# Designing a minibinder against a Nocardioides DUF3037 protein

The surface this binder covers is a stretch of β-strands, the loops beside them and a neighboring helix on a DUF3037 domain-containing protein from Nocardioides. The binder, 89 residues long, lays its first and third helices across that patch.

Target sequence: MTRLSYQYVVLRCVPRPDREEFLNVGVVLYCQSTEFLDVAWRCDRDRLSSFAPSLDVDQVCAALDFVEGVCAGDSRGGTAATKPMGQRFGFLRAPKSTVLQPGPVHGGITAEPARALEHLVERLVG

Starting binder: SNAAAAAEREEILYQRAGLIIADRLRALAKAGGSFKLFKKNFDKVFEKAVKLEAKELEELARKGKYSQKQLNDAIKEVKKVFKEQVASQ

The predicted pose of the binder on its target:
């Protein structure tokens, strides 16, 4: 069984940055050796509204859709989606001040990146 | 339980050991300030990461009912994979 290294970031919903509070909503995983870049997410409206009653949940979902486009390299991801995959992951992991922000970069090993991504979402997001 | 279930259980151990060790390696590499030195001293830095995370790694094995041999094998595989990645950069 061949195991591969990967990197990931957790995507955080940050409605009020000054409060230093966030809720994990997704994971982006990058495996260079297999050219795998994808996001998995949970956009539970009740959970988000309970966490931040004034939050525009449609804005969070739109931001996740943009991330999907960047990962896939399609038009949803705008100019970032046109870059080589490593640069696309670099863009996604870079610090941002928007409602959807990446956490720190982490690493791991896996025999199958897609399963690792789903396991990470289950463990870290719900 | 069949061979697929056993392989999945092993993969869970390797994934989790990998996550624990990767976080420590990244912190040690950042603290050292030089990727060239990190790459050159990888074996030493890896051993330090495992020692620093020994409690969490042993708890992982205990909770999942993995043997010490299974944990040691996972740590060896984590080292092999990360060493190969670092060497390729």
């Amino acid at each position: 069984m061949t195991r591969l290294s990967y990197q990931y970031v957790v995507l955080r919903c940050v409605p009020r940055p000054d409060r230093e509070e966030f809720l994990n909503v997704g994971v982006v995983l990058y495996c260079q050796s297999t050219e795998f870049l994808d996001v998995a997410w949970r956009c539970d409206r009740d959970r988000l509204s309970s966490f931040a009653p004034s939050l525009d949940v449609d804005q969070v979902c739109a931001a996740l859709d943009f991330v999907e486009g960047v990962c896939a390299g399609d038009s949803r991801g705008g100019t970032a989606a046109t870059k080589p995959m490593g640069q696309r992951f670099g863009f996604l992991r870079a610090p941002k001040s928007t409602v959807l922000q990446p956490g720190p970069v982490h690493g791991g090993i896996t025999a199958e990146p897609a399963r690792a991504l789903e396991h990470l979402v289950e463990r870290l997001v719900g | 339980s069949n061979a697929a279930a056993a392989a999945e259980r092993e993969e869970i151990l390797y994934q989790r050991a990998g996550l624990i060790i990767a976080d420590r390696l990244r912190a040690l590499a950042k603290a050292g300030g030089s990727f060239k030195l990190f790459k050159k001293n990888f074996d030493k830095v890896f051993e330090k990461a495992v020692k620093l995370e020994a409690k969490e790694l042993e708890e992982l094995a205990r909770k999942g009912k993995y043997s010490q041999k299974q944990l040691n094998d996972a740590i060896k595989e984590v080292k092999k994979v990360f060493k190969e990645q670092v060497a390729s950069q």

Every structure and binding effect here comes from computation, so each is a plausible estimate and none is a measurement.

Each variant is built on the best design so far and compared with it. We call that design the reference, and at first it is the starting binder. Substitutions are always in the binder.

## Glu11→Ser

What happens when Glu11, on helix 1, shrinks to serine?

Result: Computed binding stays about the same, and the reference stands. Glu11 forms a salt bridge with target Arg3 and both packs against target Ala111 and hydrogen-bonds to its backbone. Ser11 instead hydrogen-bonds to target Gln87, with the binder in a different pose. The tie therefore says little about whether the original contacts are dispensable.

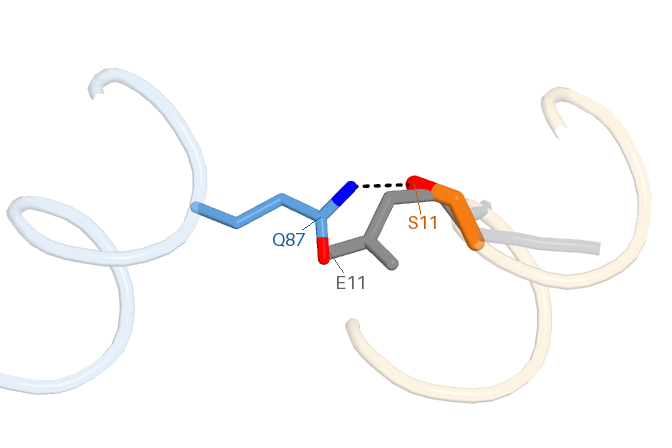
Glu11→Ser with target Gln87, the old binder laid onto the new pose; in the close-ups, the old side chain is gray, the new one orange and target residues blue. These views use one predicted model apiece and draw its polar contacts as dashes; only those that persist from model to model count as bonds in the text.

## Gln15→Met

How does methionine compare with glutamine at position 15 of helix 1?

Result: Predicted binding is weaker, so Gln15 stays. Its amide hydrogen-bonds to target Thr110 and His119, whereas methionine only rests against His119. Nonpolar contact seems a poor exchange for satisfying those polar partners.

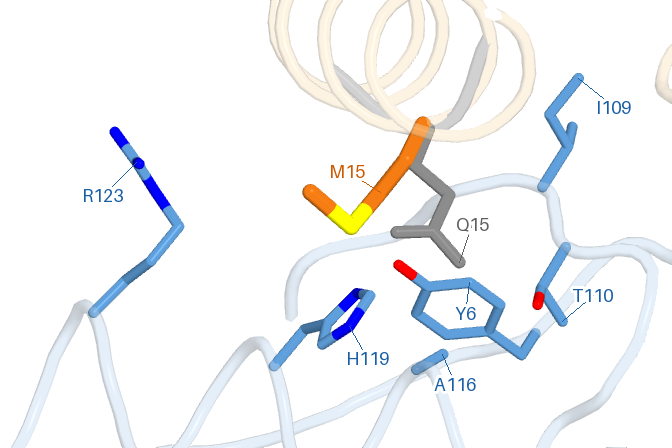
Gln15→Met, with target residues including Thr110, Ala116 and His119.

## Tyr14→Asp

What does aspartate do in place of Tyr14 on helix 1?

Result: This variant is expected to be a much weaker binder and is set aside. The tyrosine ring lies against target Arg3; with aspartate, no reliable binding arrangement emerges. A negative charge might seem suited to arginine, but the broad ring probably supplies packing that a short carboxylate cannot.

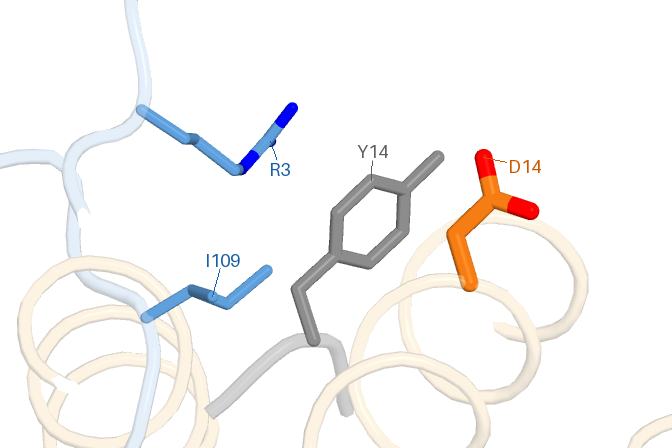
Tyr14→Asp laid onto the earlier design's pose, with target Arg3 and Ile109.

## Arg26→Met and Val78→Ala

What follows from putting methionine at 26 on helix 1 together with alanine at 78 on helix 3?

Result: Computed binding goes up, and this variant becomes the reference. Arg26 touches target Val105 and hydrogen-bonds to its backbone, while Met26 packs against target His106. Ala78 keeps only a trace of valine's contact with target Ile109.

Elsewhere, binder Tyr14 gains contact with Ile109 and binder Gln15 with target Ala116, while binder Glu77 loses its salt bridge to target Arg3. The packing may have settled more favorably, but this comparison cannot credit either substitution alone.

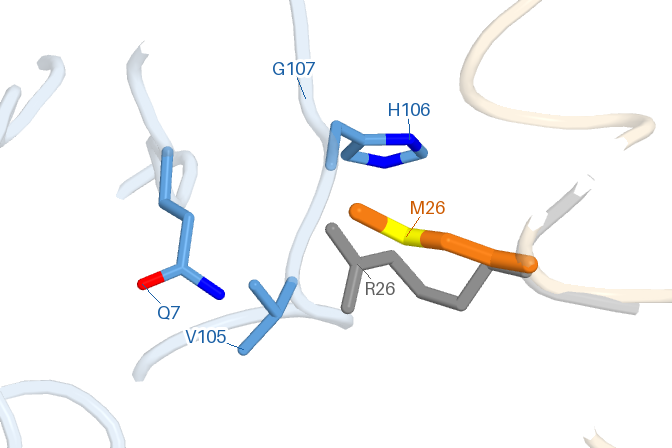
Arg26→Met, with target Gln7, Val105, His106 and Gly107.

## Glu10→Arg

Does reversing the charge at position 10 of helix 1 matter?

Result: The calculation strongly disfavors it, and Glu10 remains. The glutamate only grazes target Arg3, yet the arginine variant cannot be placed on the target with confidence. Repulsion from Arg3 is a plausible cause, since charges act beyond direct contact.

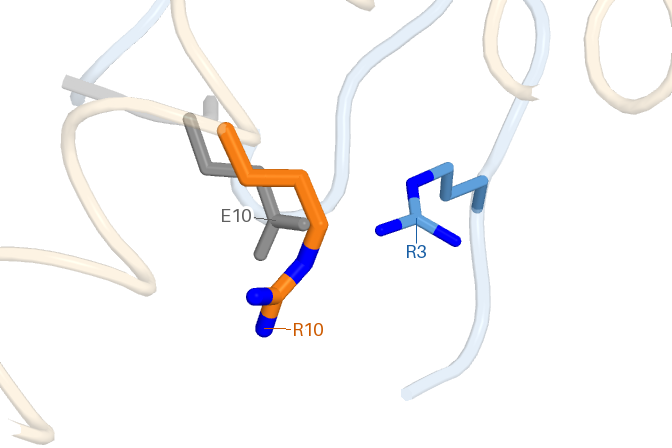
Glu10→Arg beside target Arg3.

## Glu77→Asp

Suppose Glu77, on helix 3, keeps its charge but loses one methylene group. What then?

Result: Predicted binding is far weaker, so the reference is unchanged. Glu77 lies against target Arg3, and with Asp77 the binder's position becomes uncertain. Charge alone appears insufficient: glutamate's reach may matter, as may its greater tendency to form helix.

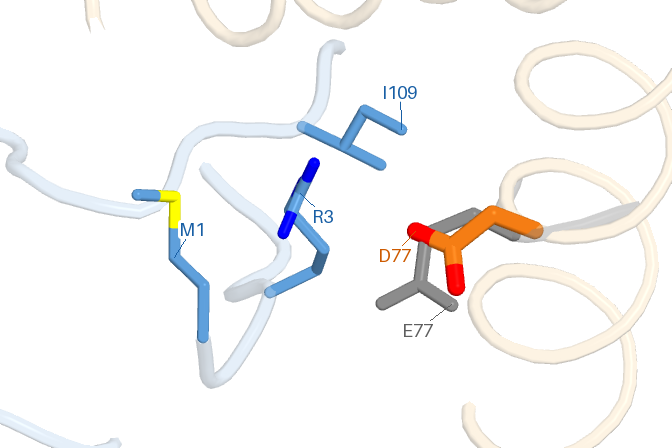
Glu77→Asp, with target Met1, Arg3 and Ile109.

## Asp23→Tyr

How does an aromatic ring fare at position 23 of helix 1?

Result: It is expected to hurt badly, and Asp23 is kept. Aspartate hydrogen-bonds to target His106, which tyrosine scarcely reaches. The ring apparently gives up a well-placed polar interaction without finding a surface to pack on.

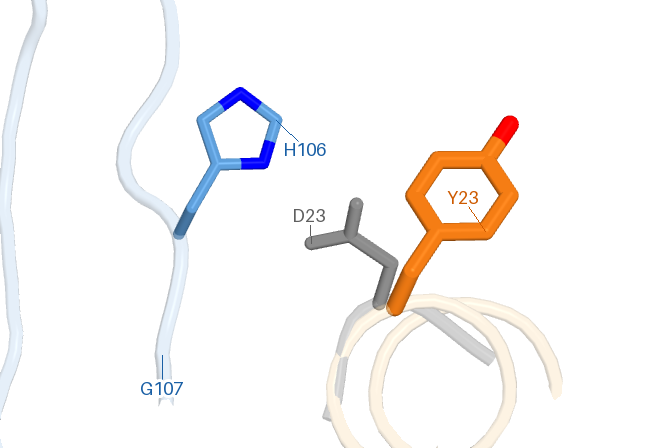
Asp23→Tyr, with target His106 and Gly107.

## Val81→His

What if histidine replaces Val81 on helix 3?

Result: Computed binding drops sharply, and valine stays. Val81 nestles among target Arg3, Leu4, Ser5 and Ile109, while the histidine variant has no dependable pose. A larger, polar ring probably fits poorly into a space suited to a compact hydrophobic side chain.

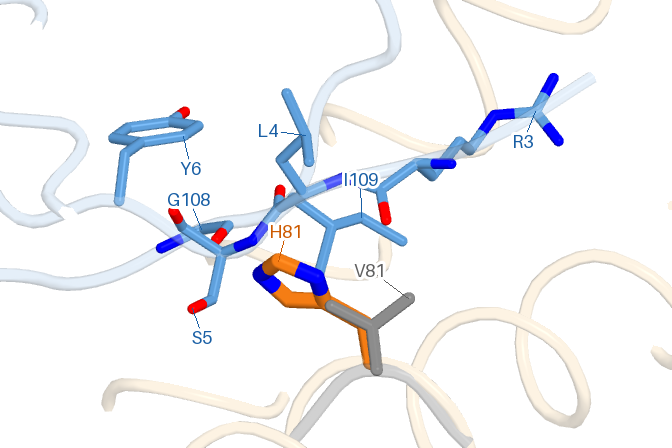
Val81→His laid onto the earlier design's pose, with target residues including Arg3, Leu4, Ser5 and Ile109.

## Glu77→Tyr

Back at position 77, what does tyrosine make of the site?

Result: The variant is expected to be a far weaker binder and is dropped. Glutamate's contact with target Arg3 again gives way to an uncertain placement. Taken with Asp77, this suggests that the site prefers length, flexibility and negative charge together.

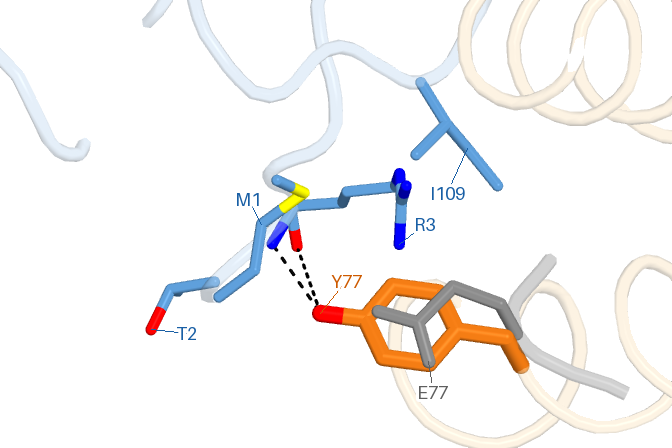
Glu77→Tyr, with target Met1, Thr2, Arg3 and Ile109.

## Ile12→Ser

What is the effect of serine in place of Ile12 on helix 1?

Result: Predicted binding hardly changes, so Ile12 remains. Isoleucine just brushes target His119, and serine makes no consistent target contact. Binder Glu77 regains its salt bridge with target Arg3, while binder Gln15 loses touch with target Ala116. Position 12 seems to contribute little here.

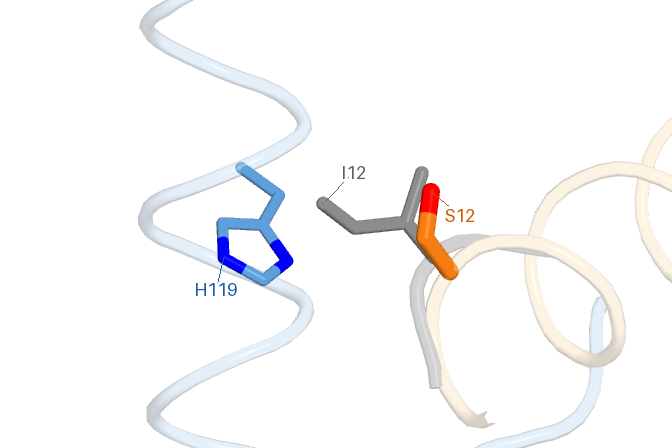
Ile12→Ser near target His119.

## Gln15→Glu

What happens when the amide at position 15 becomes a carboxylate?

Result: Computed binding goes up greatly, making this variant the reference. Like glutamine, Glu15 hydrogen-bonds to target Thr110 and His119 and packs against Thr110, though the Ala116 contact fades. Binder Glu77 recovers its salt bridge to target Arg3, and binder Tyr14 loses contact with target Ile109.

These shifts do not explain so large a gain. A charged acceptor may make better hydrogen bonds and suit the positive surroundings, which include target Arg115.

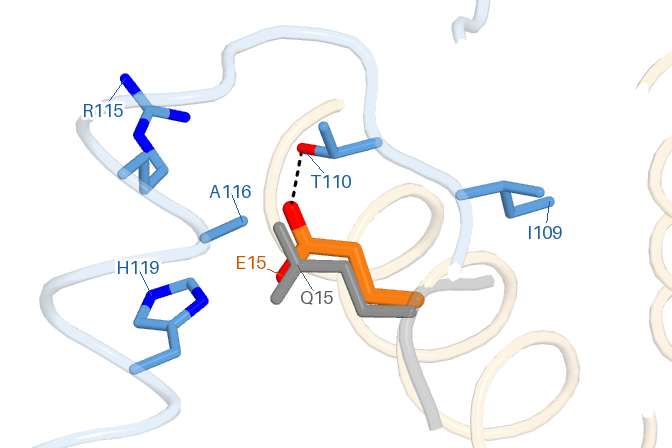
Gln15→Glu, with target residues including Thr110, Arg115 and His119.

## Leu19→Gln

How does the interface respond when Leu19, on helix 1, becomes polar?

Result: Predicted binding is stronger, and Gln19 enters the reference. Leucine packs against target Tyr8 and Leu120. Glutamine keeps the Tyr8 contact and trades Leu120 for hydrogen bonds to target Tyr6 and Arg123, so it probably satisfies polar groups that leucine cannot.

Further packing appears between binder Glu8 and target His119, binder Asp23 and target His106, and binder Glu77 and target Ile109.

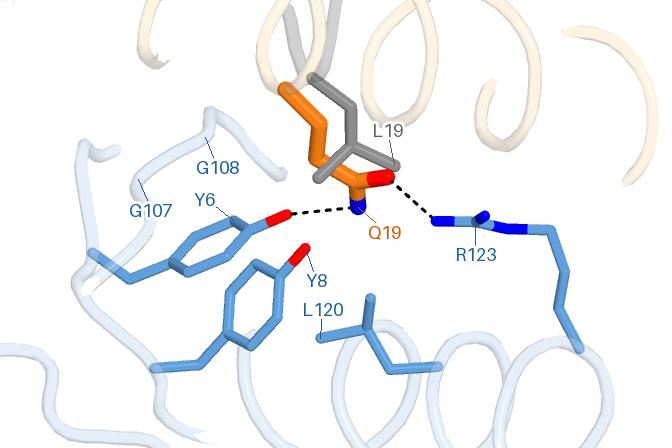
Leu19→Gln, with target residues including Tyr6, Tyr8, Leu120 and Arg123.

## Arg16→Trp and Asp23→Tyr

What comes of placing aromatic rings at both 16 and 23 on helix 1?

Result: The pair is disfavored by the calculation, and neither is adopted. Arg16 packs against target Arg123 despite their like charges; tryptophan preserves that contact without the charge. Tyr23 again loses aspartate's hydrogen bond and hardly meets target His106, and binder Glu77 slips off target Ile109.

Given its earlier showing alone, Tyr23 is the likelier culprit. The effect of Trp16 by itself remains unknown.

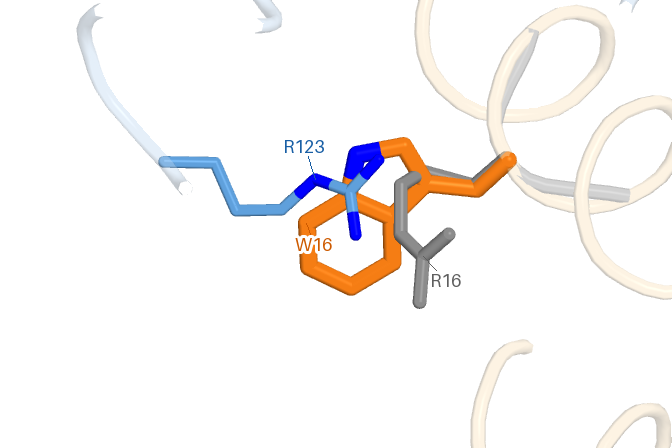
Arg16→Trp beside target Arg123.

## Phe82→Tyr

Does adding a hydroxyl to Phe82, on helix 3, make a difference?

Result: Computed binding is essentially level, and phenylalanine stays. Both rings lie across target Ser5, Gly108 and Ile109. The hydroxyl gains no hydrogen bond to the target, so the shared ring presumably does the work.

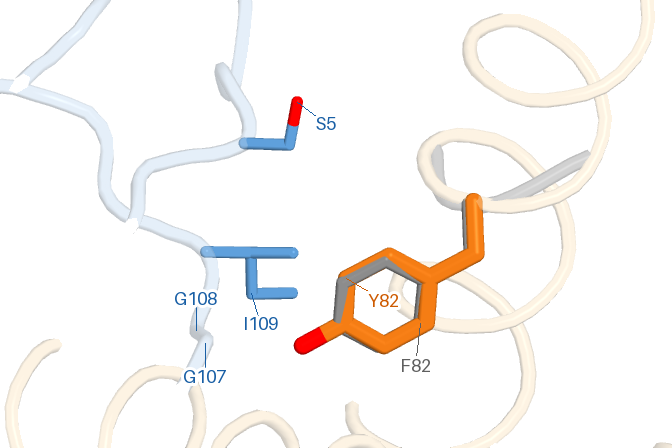
Phe82→Tyr, with target Ser5, Gly107, Gly108 and Ile109.

## Ala78→Val

What happens if position 78 returns to valine?

Result: Predicted binding is about equal, so Ala78 is retained. Valine restores fuller contact with target Ile109 and binder Glu11 now packs against target Arg3, but binder Glu77 loses its own Ile109 contact. This hints that Met26 drove the earlier paired gain, although the surrounding design has since changed.

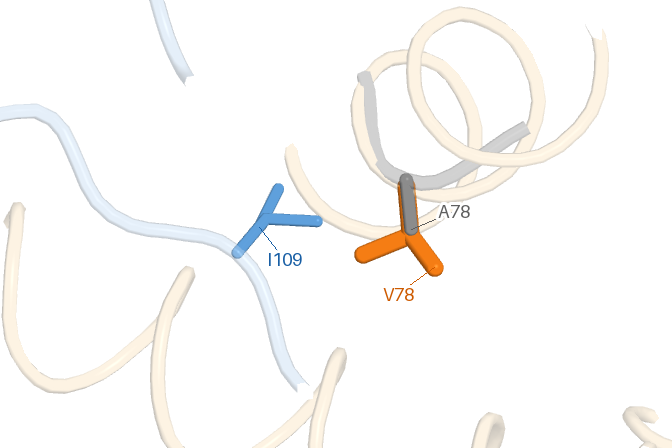
Ala78→Val beside target Ile109.

## Glu15→Leu

How does leucine compare with glutamate at position 15?

Result: It is expected to hurt, and Glu15 stays. Leucine packs against target Thr110, Ala116 and His119 but cannot make glutamate's hydrogen bonds to Thr110 and His119. Binder Glu77 also loses its salt bridge with target Arg3. As with methionine, filling the space seems to matter less than pairing with its polar groups.

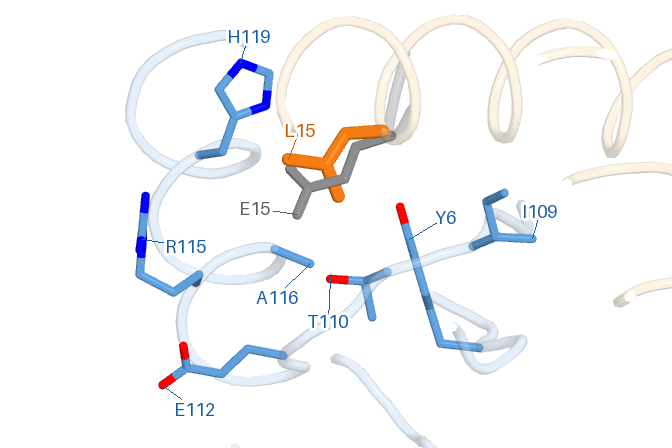
Glu15→Leu, with target residues including Thr110, Ala116 and His119.

## Arg16→Gln

What does a neutral glutamine do in place of Arg16?

Result: Computed binding goes down steeply, so arginine is kept. Glutamine removes the like-charge pairing with target Arg123 but also nearly all the packing against it. Contacts from binder Glu8 to target His119 and from binder Glu77 to target Ile109 disappear too. Arginine's long side chain may be worth more in packing than it costs in repulsion.

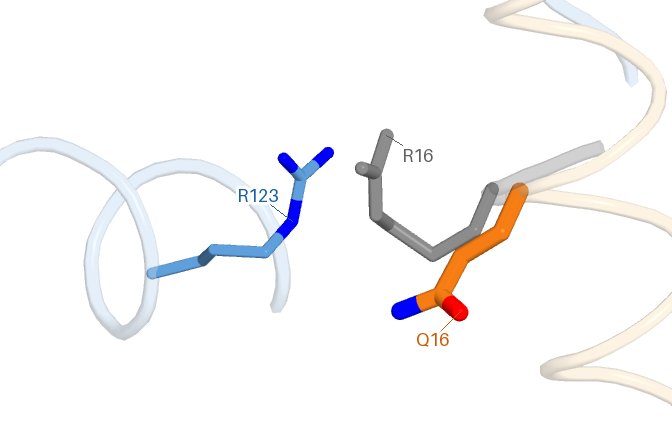
Arg16→Gln beside target Arg123.

## What this target wants from a binder

The best design overall carries Gln15→Glu, Leu19→Gln, Arg26→Met and Val78→Ala. It has a confidently modelled interface and is expected to be a much stronger binder than the starting design.

Final binder: SNAAAAAEREEILYERAGQIIADRLMALAKAGGSFKLFKKNFDKVFEKAVKLEAKELEELARKGKYSQKQLNDAIKEAKKVFKEQVASQ

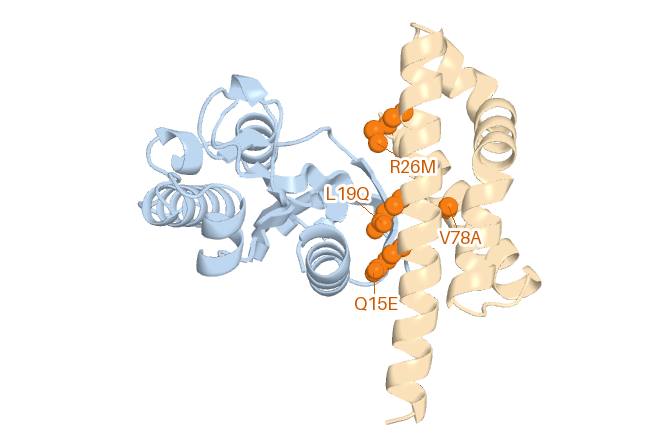
The whole final complex, with the target pale blue, the binder pale orange and side chains that differ from the start as orange spheres.

On helix 1, the predictions favor well-placed hydrogen-bonding side chains: glutamate at 15 for target Thr110 and His119, glutamine at 19 for target Tyr6 and Arg123, and aspartate at 23 for target His106. They also favor Arg16 against target Arg123 and, less certainly, Met26 against His106.

Around target Arg3, they favor glutamates at binder positions 10 and 77, the ring of Tyr14 and a compact valine at 81. Either phenylalanine or tyrosine serves at 82, and positions 12 and 78 tolerate the alternatives tried. Binder Glu8, Glu11 and Gln85 add modelled polar contacts with target Arg115, Arg3 and Ser5, respectively, though their importance is not established.

The predictions argue against hydrophobic side chains at 15, tyrosine at 23, arginine at 10, histidine at 81, a shorter or aromatic residue at 77, and trading the packing of 14 or 16 for aspartate or glutamine, respectively.